Interviewer: The target is a sodium:proton antiporter from Pseudomonadota, or possibly one domain of it, and the binder is an antibody Fv.

Target sequence: MRRVTAALGLTGRFVRALVLSAWQTVRVIFRASTDADRAPVPAFVRVRFAPMTETGAALLGCMVSLTPGTTTLDIDMGQHELLVHVLDRADIDGLVDGIRTDFEPGLLALFGTGEGA

Starting design: VH: QVQLKQSGAELVRPGASVKLSCKASGYNFTNSAFNWLKKRPGQGLEWIARIDIEDGEIYYNENFKDKATLTAEKSSSNVYMQLSSLTSEDSAVYFCARTYSKSIVVIYGEFQVWGTGTTVTVSS VL: DIVMTQSQKFMSTSGGDRVSITCKTSQNLGDDVAWFQQKPGQSPKLLIYSASNRYTGVSDRFTGSGSGTEFIFTISYAQSEDLADYFCHQDTSLPWTFGAGTKLELK

Co-folded model of the target and the binder:
Amino acid sequence: MRRVTAALGLTGRFVRALVLSAWQTVRVIFRASTDADRAPVPAFVRVRFAPMTETGAALLGCMVSLTPGTTTLDIDMGQHELLVHVLDRADIDGLVDGIRTDFEPGLLALFGTGEGA
Amino acid sequence: QVQLKQSGAELVRPGASVKLSCKASGYNFTNSAFNWLKKRPGQGLEWIARIDIEDGEIYYNENFKDKATLTAEKSSSNVYMQLSSLTSEDSAVYFCARTYSKSIVVIYGEFQVWGTGTTVTVSS
Amino acid sequence: DIVMTQSQKFMSTSGGDRVSITCKTSQNLGDDVAWFQQKPGQSPKLLIYSASNRYTGVSDRFTGSGSGTEFIFTISYAQSEDLADYFCHQDTSLPWTFGAGTKLELK
């Protein structure tokens, strides 16, 4: 019962994050098309995630990559870090907040190892 | 609106202490680390210290370890730097600047957000 | 400590000209150099990172180049709003260090 509730909550948060991210990507494209000085500047970011199984980490990486504007390049299970390419570095705080609030809680409920907070 | 607001100018006597503040707004405070920097006319910026809000760890430039003490107050989103045993060499503009906490490493370029600066004048 | 040297403290412009500022470093930094602009009474603003990449919202009049131990910052046609201090910065190793700056002045 708790696993079903966690899975449904995770799915709902993921869909919401996709919609919001798609809207922001459209805004960035329009700004870049109309104002060259506002073109996005990409970034590479390493983001630490809470300890979870390889399956949980793989799903986290997939959810990040399916979010427009971000792509998971690597998952370091030893350091519990994602390497993420971000199309617009202004969105880095949104990426991290998405991981911490939208994806990680449900994934920890399903795949957490209990090693950290 | 992402901003760092610093306390106002200070006029202090030699040998005294002063506490400078930097209030963050528009951020996830726990995703942040805060840096303090010193700027004197005719000299480059000097990095003083960094406090990581996530775990509370503080890193000091060796040249400032006996001069500066950093603290943070999470409830108010404030970062403080106390400067002790002030001399005329401590007269400068002091900036706070936000970087990400150590769990979030931007591989290229971190110093995007700066406070307005606080002028400290030590009268001789 | 890594020393960042900007040999010219002042540069003059009459407007519309090309201005280049050099930063020499005491050790090889690859491309880990950033350039900042600071106007009087304001906080520094990041213009260039990784030697040659413009930060979000920075005009294409500003360019950076170089690698290793020598880095060049260029304003392709200087304007009155470009009158400021410009300085290089490294974050390769602690303590993080900065150049002393080059002040761009109106002739």

Where do they meet?

Designer: At a strand of the target, around F44 to R48, and a helical face bearing R89, I92, D93, V96, D97 and R100. The binder's CDR-H3 pairs with the strand backbone to backbone and shares the helical face with CDR-H1. All structures and binding changes here are computed, not measured.

H: and L: mark the binder's heavy and light chains, and target residues have no prefix. Numbering is sequential along each chain. Each candidate is compared with the template, the best design so far.

Interviewer: Evaluate the effect of H:V106Y+L:R54Q on affinity.

Designer: Predicted affinity decreases, so the template stays. H:V106 in CDR-H3 rests against I92, while L:R54 in CDR-L2 has no stable contact. The candidate cannot be placed reliably, so crowding by the larger tyrosine is only a guess.

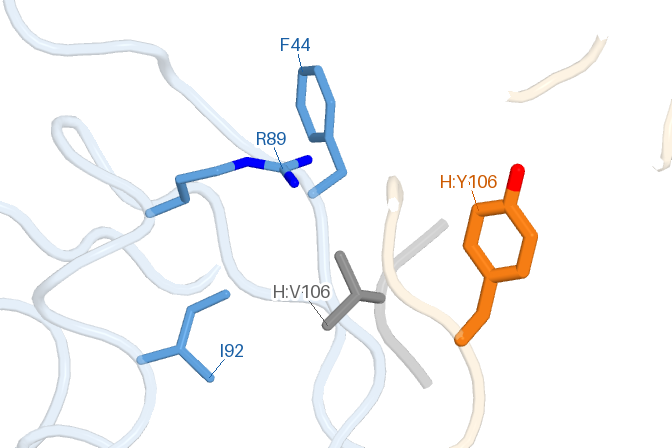
H:V106Y is shown near F44, R89 and I92, with the old side chain gray, the new one orange and target residues blue. These views use one predicted model apiece and draw its polar contacts as dashes; some don't hold up in repeat predictions, and the text doesn't count them.

Interviewer: Does H:N28Y+L:R54M do anything to binding at all?

Designer: Not really; it is predicted to be neutral and is not kept. In CDR-H1, H:Y28 trades asparagine's hydrogen bond to D97 for packing against D93 and D97, and H:N31 loses its own bond to D97. Gains and losses may cancel. L:M54 remains uninvolved.

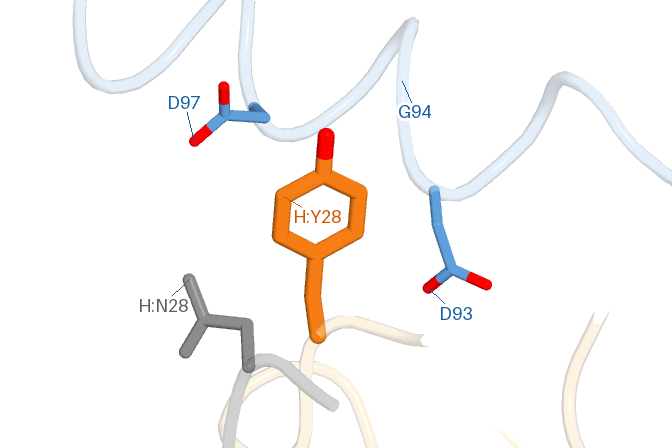
H:N28Y is shown beside target D93, G94 and D97.

Interviewer: Would H:N31Y+H:Y108A hurt how the binder sticks?

Designer: No, it is predicted to help, and becomes the template. H:Y31 gives up the hydrogen bond to D97 but lies against R100 as well as V96. In CDR-H3, H:A108 loses a backbone hydrogen bond to R89 and only grazes it. The broader packing of H:Y31 may outweigh those losses, though neither substitution is isolated.

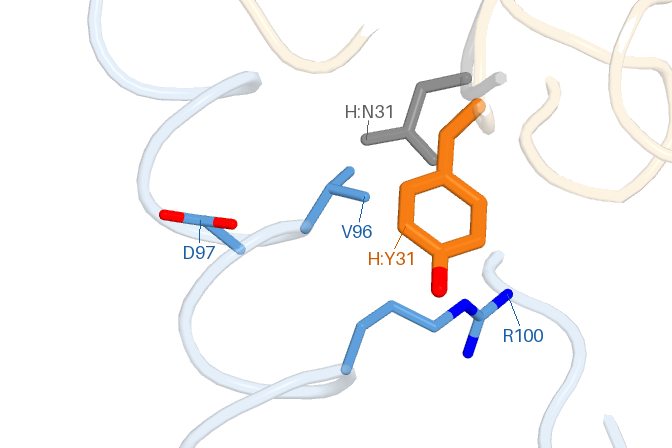
H:N31Y is shown with target V96, D97 and R100.

Interviewer: What does H:Y31G+L:T56R do to affinity?

Designer: It reduces predicted affinity, and is dropped. Glycine removes the ring that covers V96 and R100. In CDR-L2, L:R56 settles against V41, which threonine only brushes, but this apparently fails to compensate.

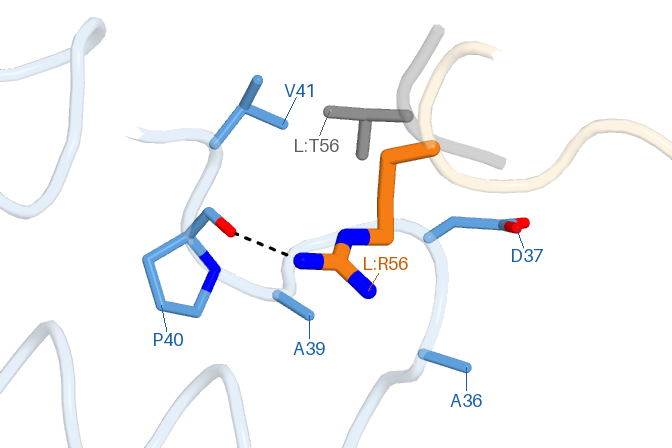
L:T56R is shown near target P40 and V41, with the old binder laid onto the new pose.

Interviewer: Following H:I104T+H:G109L, how does the binder compare with the template?

Designer: It is predicted to bind far worse, so neither stays. H:I104 sits against V96, and H:G109 lightly touches R89. Threonine may weaken a hydrophobic contact and leucine may strain the loop, but there is no dependable pose to show either.

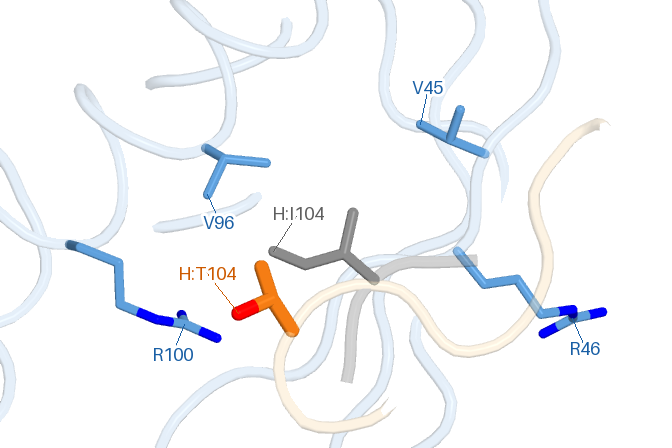
H:I104T is shown among target V45, R46, V96 and R100.

Interviewer: Should H:I107L+H:A108N go into affinity maturation?

Designer: Yes; it boosts modelled binding, and both join the template. H:L107 keeps the backbone bond and packing with F44 and adds contact with R46. Where alanine hardly reaches R89, H:N108 hydrogen-bonds to the backbone of P42 and F44, rests on A43 and bonds to R89 through its own backbone. An amide can both donate and accept hydrogen bonds, which plausibly suits this exposed target backbone.

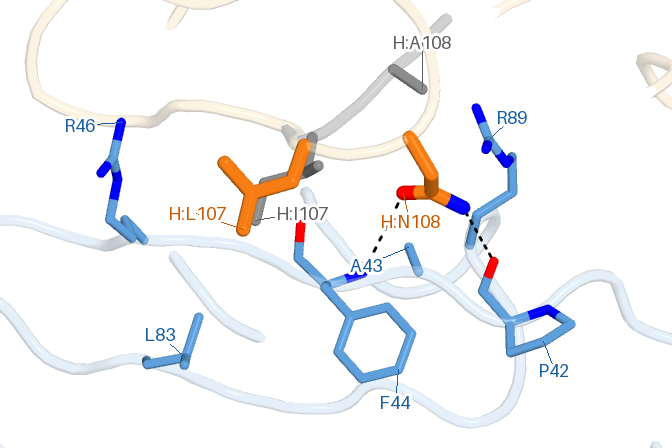
H:I107L+H:A108N is shown with target P42, A43, F44, R46 and R89.

Interviewer: Evaluate the effect of H:Y31G+H:V106A.

Designer: Computed affinity falls sharply, and the template stands. In this template, H:Y31 lies across V96, D97 and R100 and hydrogen-bonds to D97, while H:V106 skims F44, R89 and I92. The candidate's placement is uncertain, but shrinking both probably removes support along the helical face.

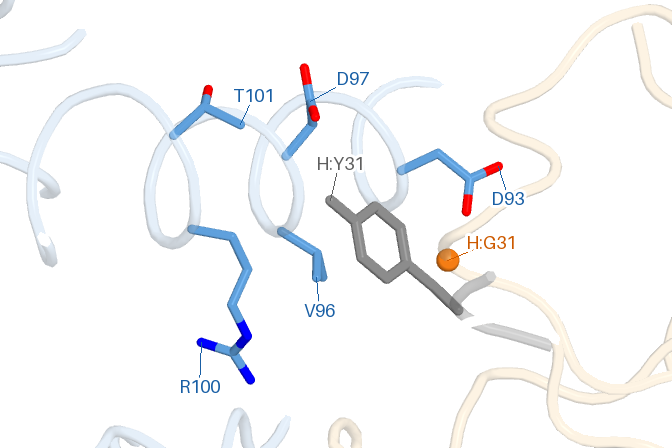
H:Y31G is shown against target V96, D97 and R100.

Interviewer: Does H:V105D+H:N108M change binding at all?

Designer: Yes, it greatly weakens predicted binding, and is set aside. H:D105 keeps its backbone bond to R46 and adds a salt bridge there, and H:V106 gains contact with V45. But H:M108 merely leans on R89, without asparagine's hydrogen bonds. Their loss seems to outweigh the gains.

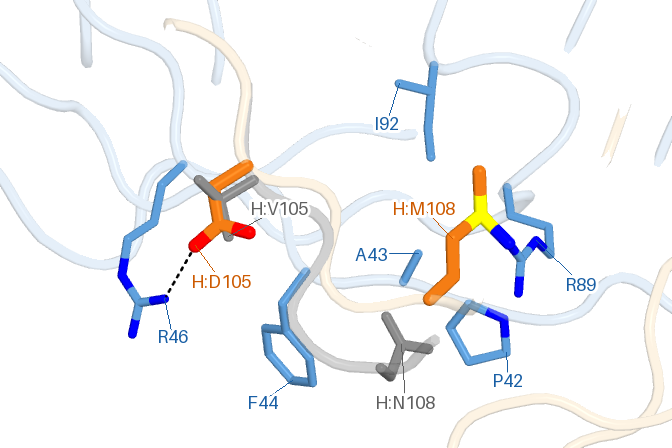
H:V105D+H:N108M is shown with target P42, F44, R46 and R89.

Interviewer: Would H:E54D+H:Y100D hurt binding?

Designer: Yes, it is predicted to hurt badly, so the template is unchanged. In CDR-H2, the shorter H:D54 loses the salt bridge to R100. In CDR-H3, H:D100 loses tyrosine's packing with I92 and D93 and its hydrogen bond to D93. The salt bridge from H:R98 to D93 and the contacts of H:Y31 with D97 also go, although H:N108 gains contact with F44. A carboxylate may be repelled by this acidic patch.

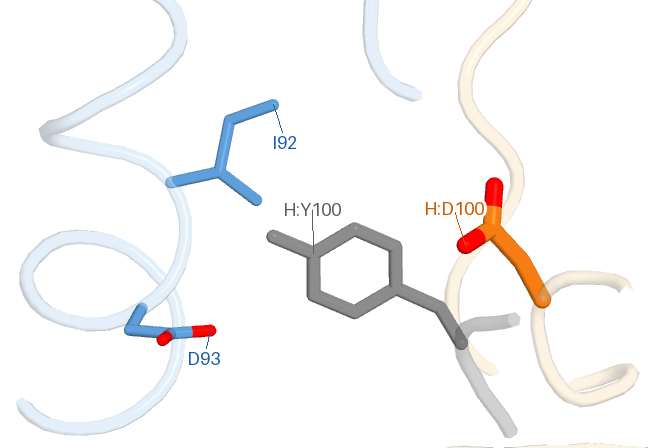
H:Y100D is shown beside target I92 and D93.

Interviewer: What does H:Y31T+H:Y100V do to affinity?

Designer: It reduces expected affinity steeply, and both tyrosines stay. They cover the helical face and hydrogen-bond to D97 and D93, respectively. Short, branched side chains probably cannot match that reach, though no trustworthy pose emerges.

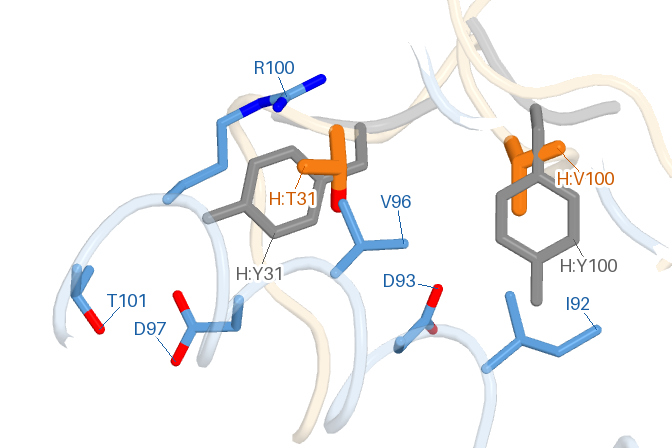
H:Y31T+H:Y100V is shown along target I92, D93, V96, D97 and R100.

Interviewer: After H:Y100D+H:S103R, how does binding compare?

Designer: It is computed to be far worse, and the pair is discarded. Aspartate again replaces the ring beside I92 and D93. H:S103 hydrogen-bonds to the R48 backbone and to R100, so arginine would sit near two positive charges. Repulsion at either site is conjecture, since the new arrangement is unresolved.

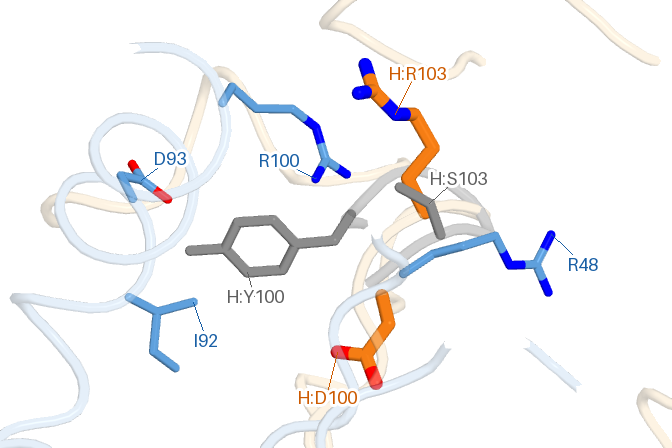
H:Y100D+H:S103R is shown with target R48, I92, D93 and R100.

Interviewer: Should H:N28D+H:R98Y be carried forward?

Designer: No; it severely undermines predicted binding. H:N28 rests against D93, and H:R98 in CDR-H3 forms a salt bridge with it. The pose is unreliable, but removing a positive partner while adding a negative neighbor probably suits D93 poorly.

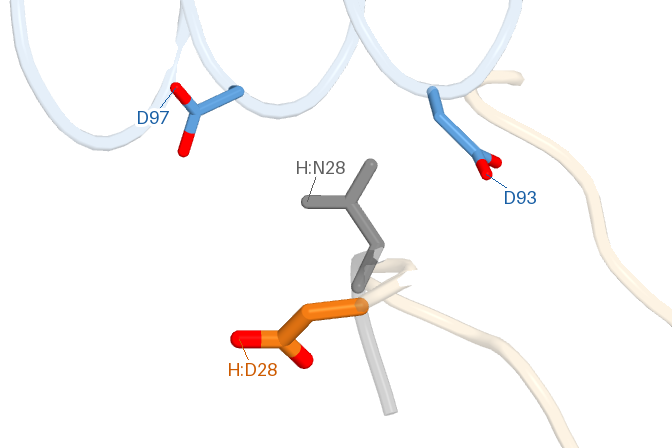
H:N28D is shown near target D93 and D97, with the candidate laid onto the template's pose.

Interviewer: Evaluate H:V105Q+H:L107Y for affinity.

Designer: Modelled affinity decreases, so the template holds. Both positions keep their backbone bonds, H:Q105 adds packing with R46, and H:V106 meets V45. However, H:Y107 retains F44 while losing R46, and H:N108 loses its bond to P42. The bulkier ring may disturb its neighbor.

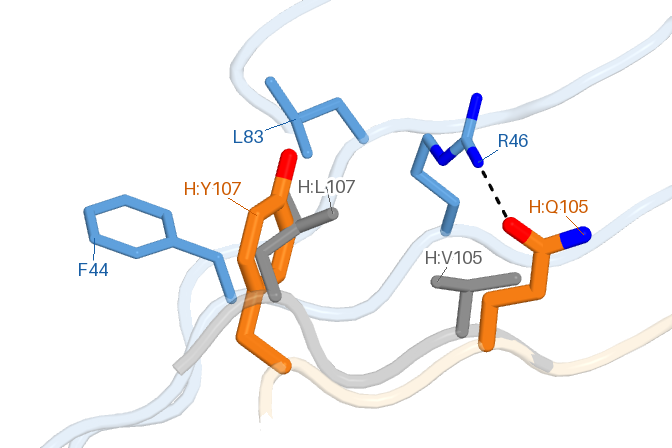
H:V105Q+H:L107Y is shown with target F44, R46 and L83.

Interviewer: Does H:Y31L+H:S103L do anything to binding?

Designer: Yes, it is predicted to weaken it greatly, and is not kept. H:L31 retains V96 but loses D97 and R100. H:L103 keeps the backbone bond to R48 and lies against that residue, but loses serine's bond to R100. Leucine at H:31 seems a poor match for the helix's charged residues, though either substitution could contribute.

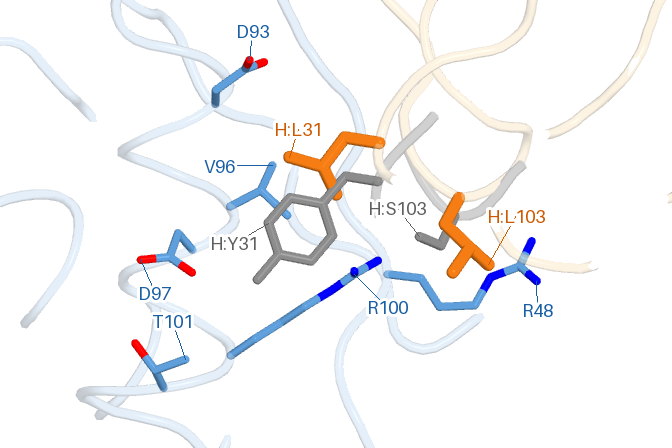
H:Y31L+H:S103L is shown with target R48, V96, D97 and R100.

Interviewer: Would H:S103G+H:V105K hurt how the binder sticks?

Designer: No, it is expected to help, and becomes the template. H:G103 and H:K105 keep the backbone bonds to R48 and R46, respectively, while serine's bond to R100 disappears. These contacts do not explain the gain.

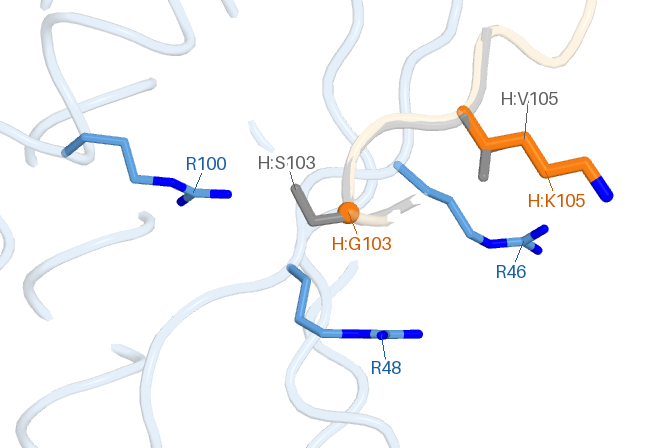
H:S103G+H:V105K is shown beside target R46, R48 and R100.

Interviewer: Which design is best overall?

Designer: The one carrying H:N31Y+H:S103G+H:V105K+H:I107L+H:Y108N, which is predicted to bind far better than the start and has a confidently modelled interface.

Its sequence is: VH: QVQLKQSGAELVRPGASVKLSCKASGYNFTYSAFNWLKKRPGQGLEWIARIDIEDGEIYYNENFKDKATLTAEKSSSNVYMQLSSLTSEDSAVYFCARTYSKGIKVLNGEFQVWGTGTTVTVSS VL: DIVMTQSQKFMSTSGGDRVSITCKTSQNLGDDVAWFQQKPGQSPKLLIYSASNRYTGVSDRFTGSGSGTEFIFTISYAQSEDLADYFCHQDTSLPWTFGAGTKLELK

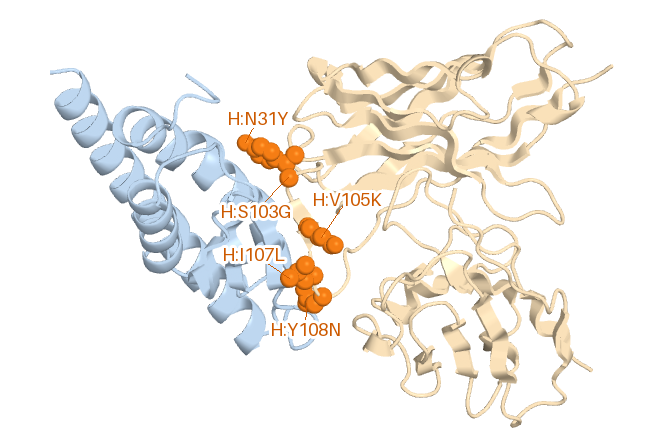
The whole final complex is shown with the target pale blue, the binder pale orange and side chains that differ from the start as orange spheres.

Interviewer: What does this target want from a binder?

Designer: Along the strand, the predictions favor backbone pairing from H:103, H:105 and H:107 to R48, R46 and F44. Glycine, lysine and leucine fare best there, with asparagine at H:108 bonding to the backbone of P42 and F44.

On the helical face, they favor tyrosines at H:31 and H:100, hydrophobic H:I104 and H:V106, and complementary charges: H:R98 for D93 and H:E54 for R100.

They disfavor acids near D93, smaller replacements for those tyrosines, tyrosine at H:106 or H:107, and giving up the amide at H:108. Every substitution comes paired with another, so these preferences for single positions remain inferences.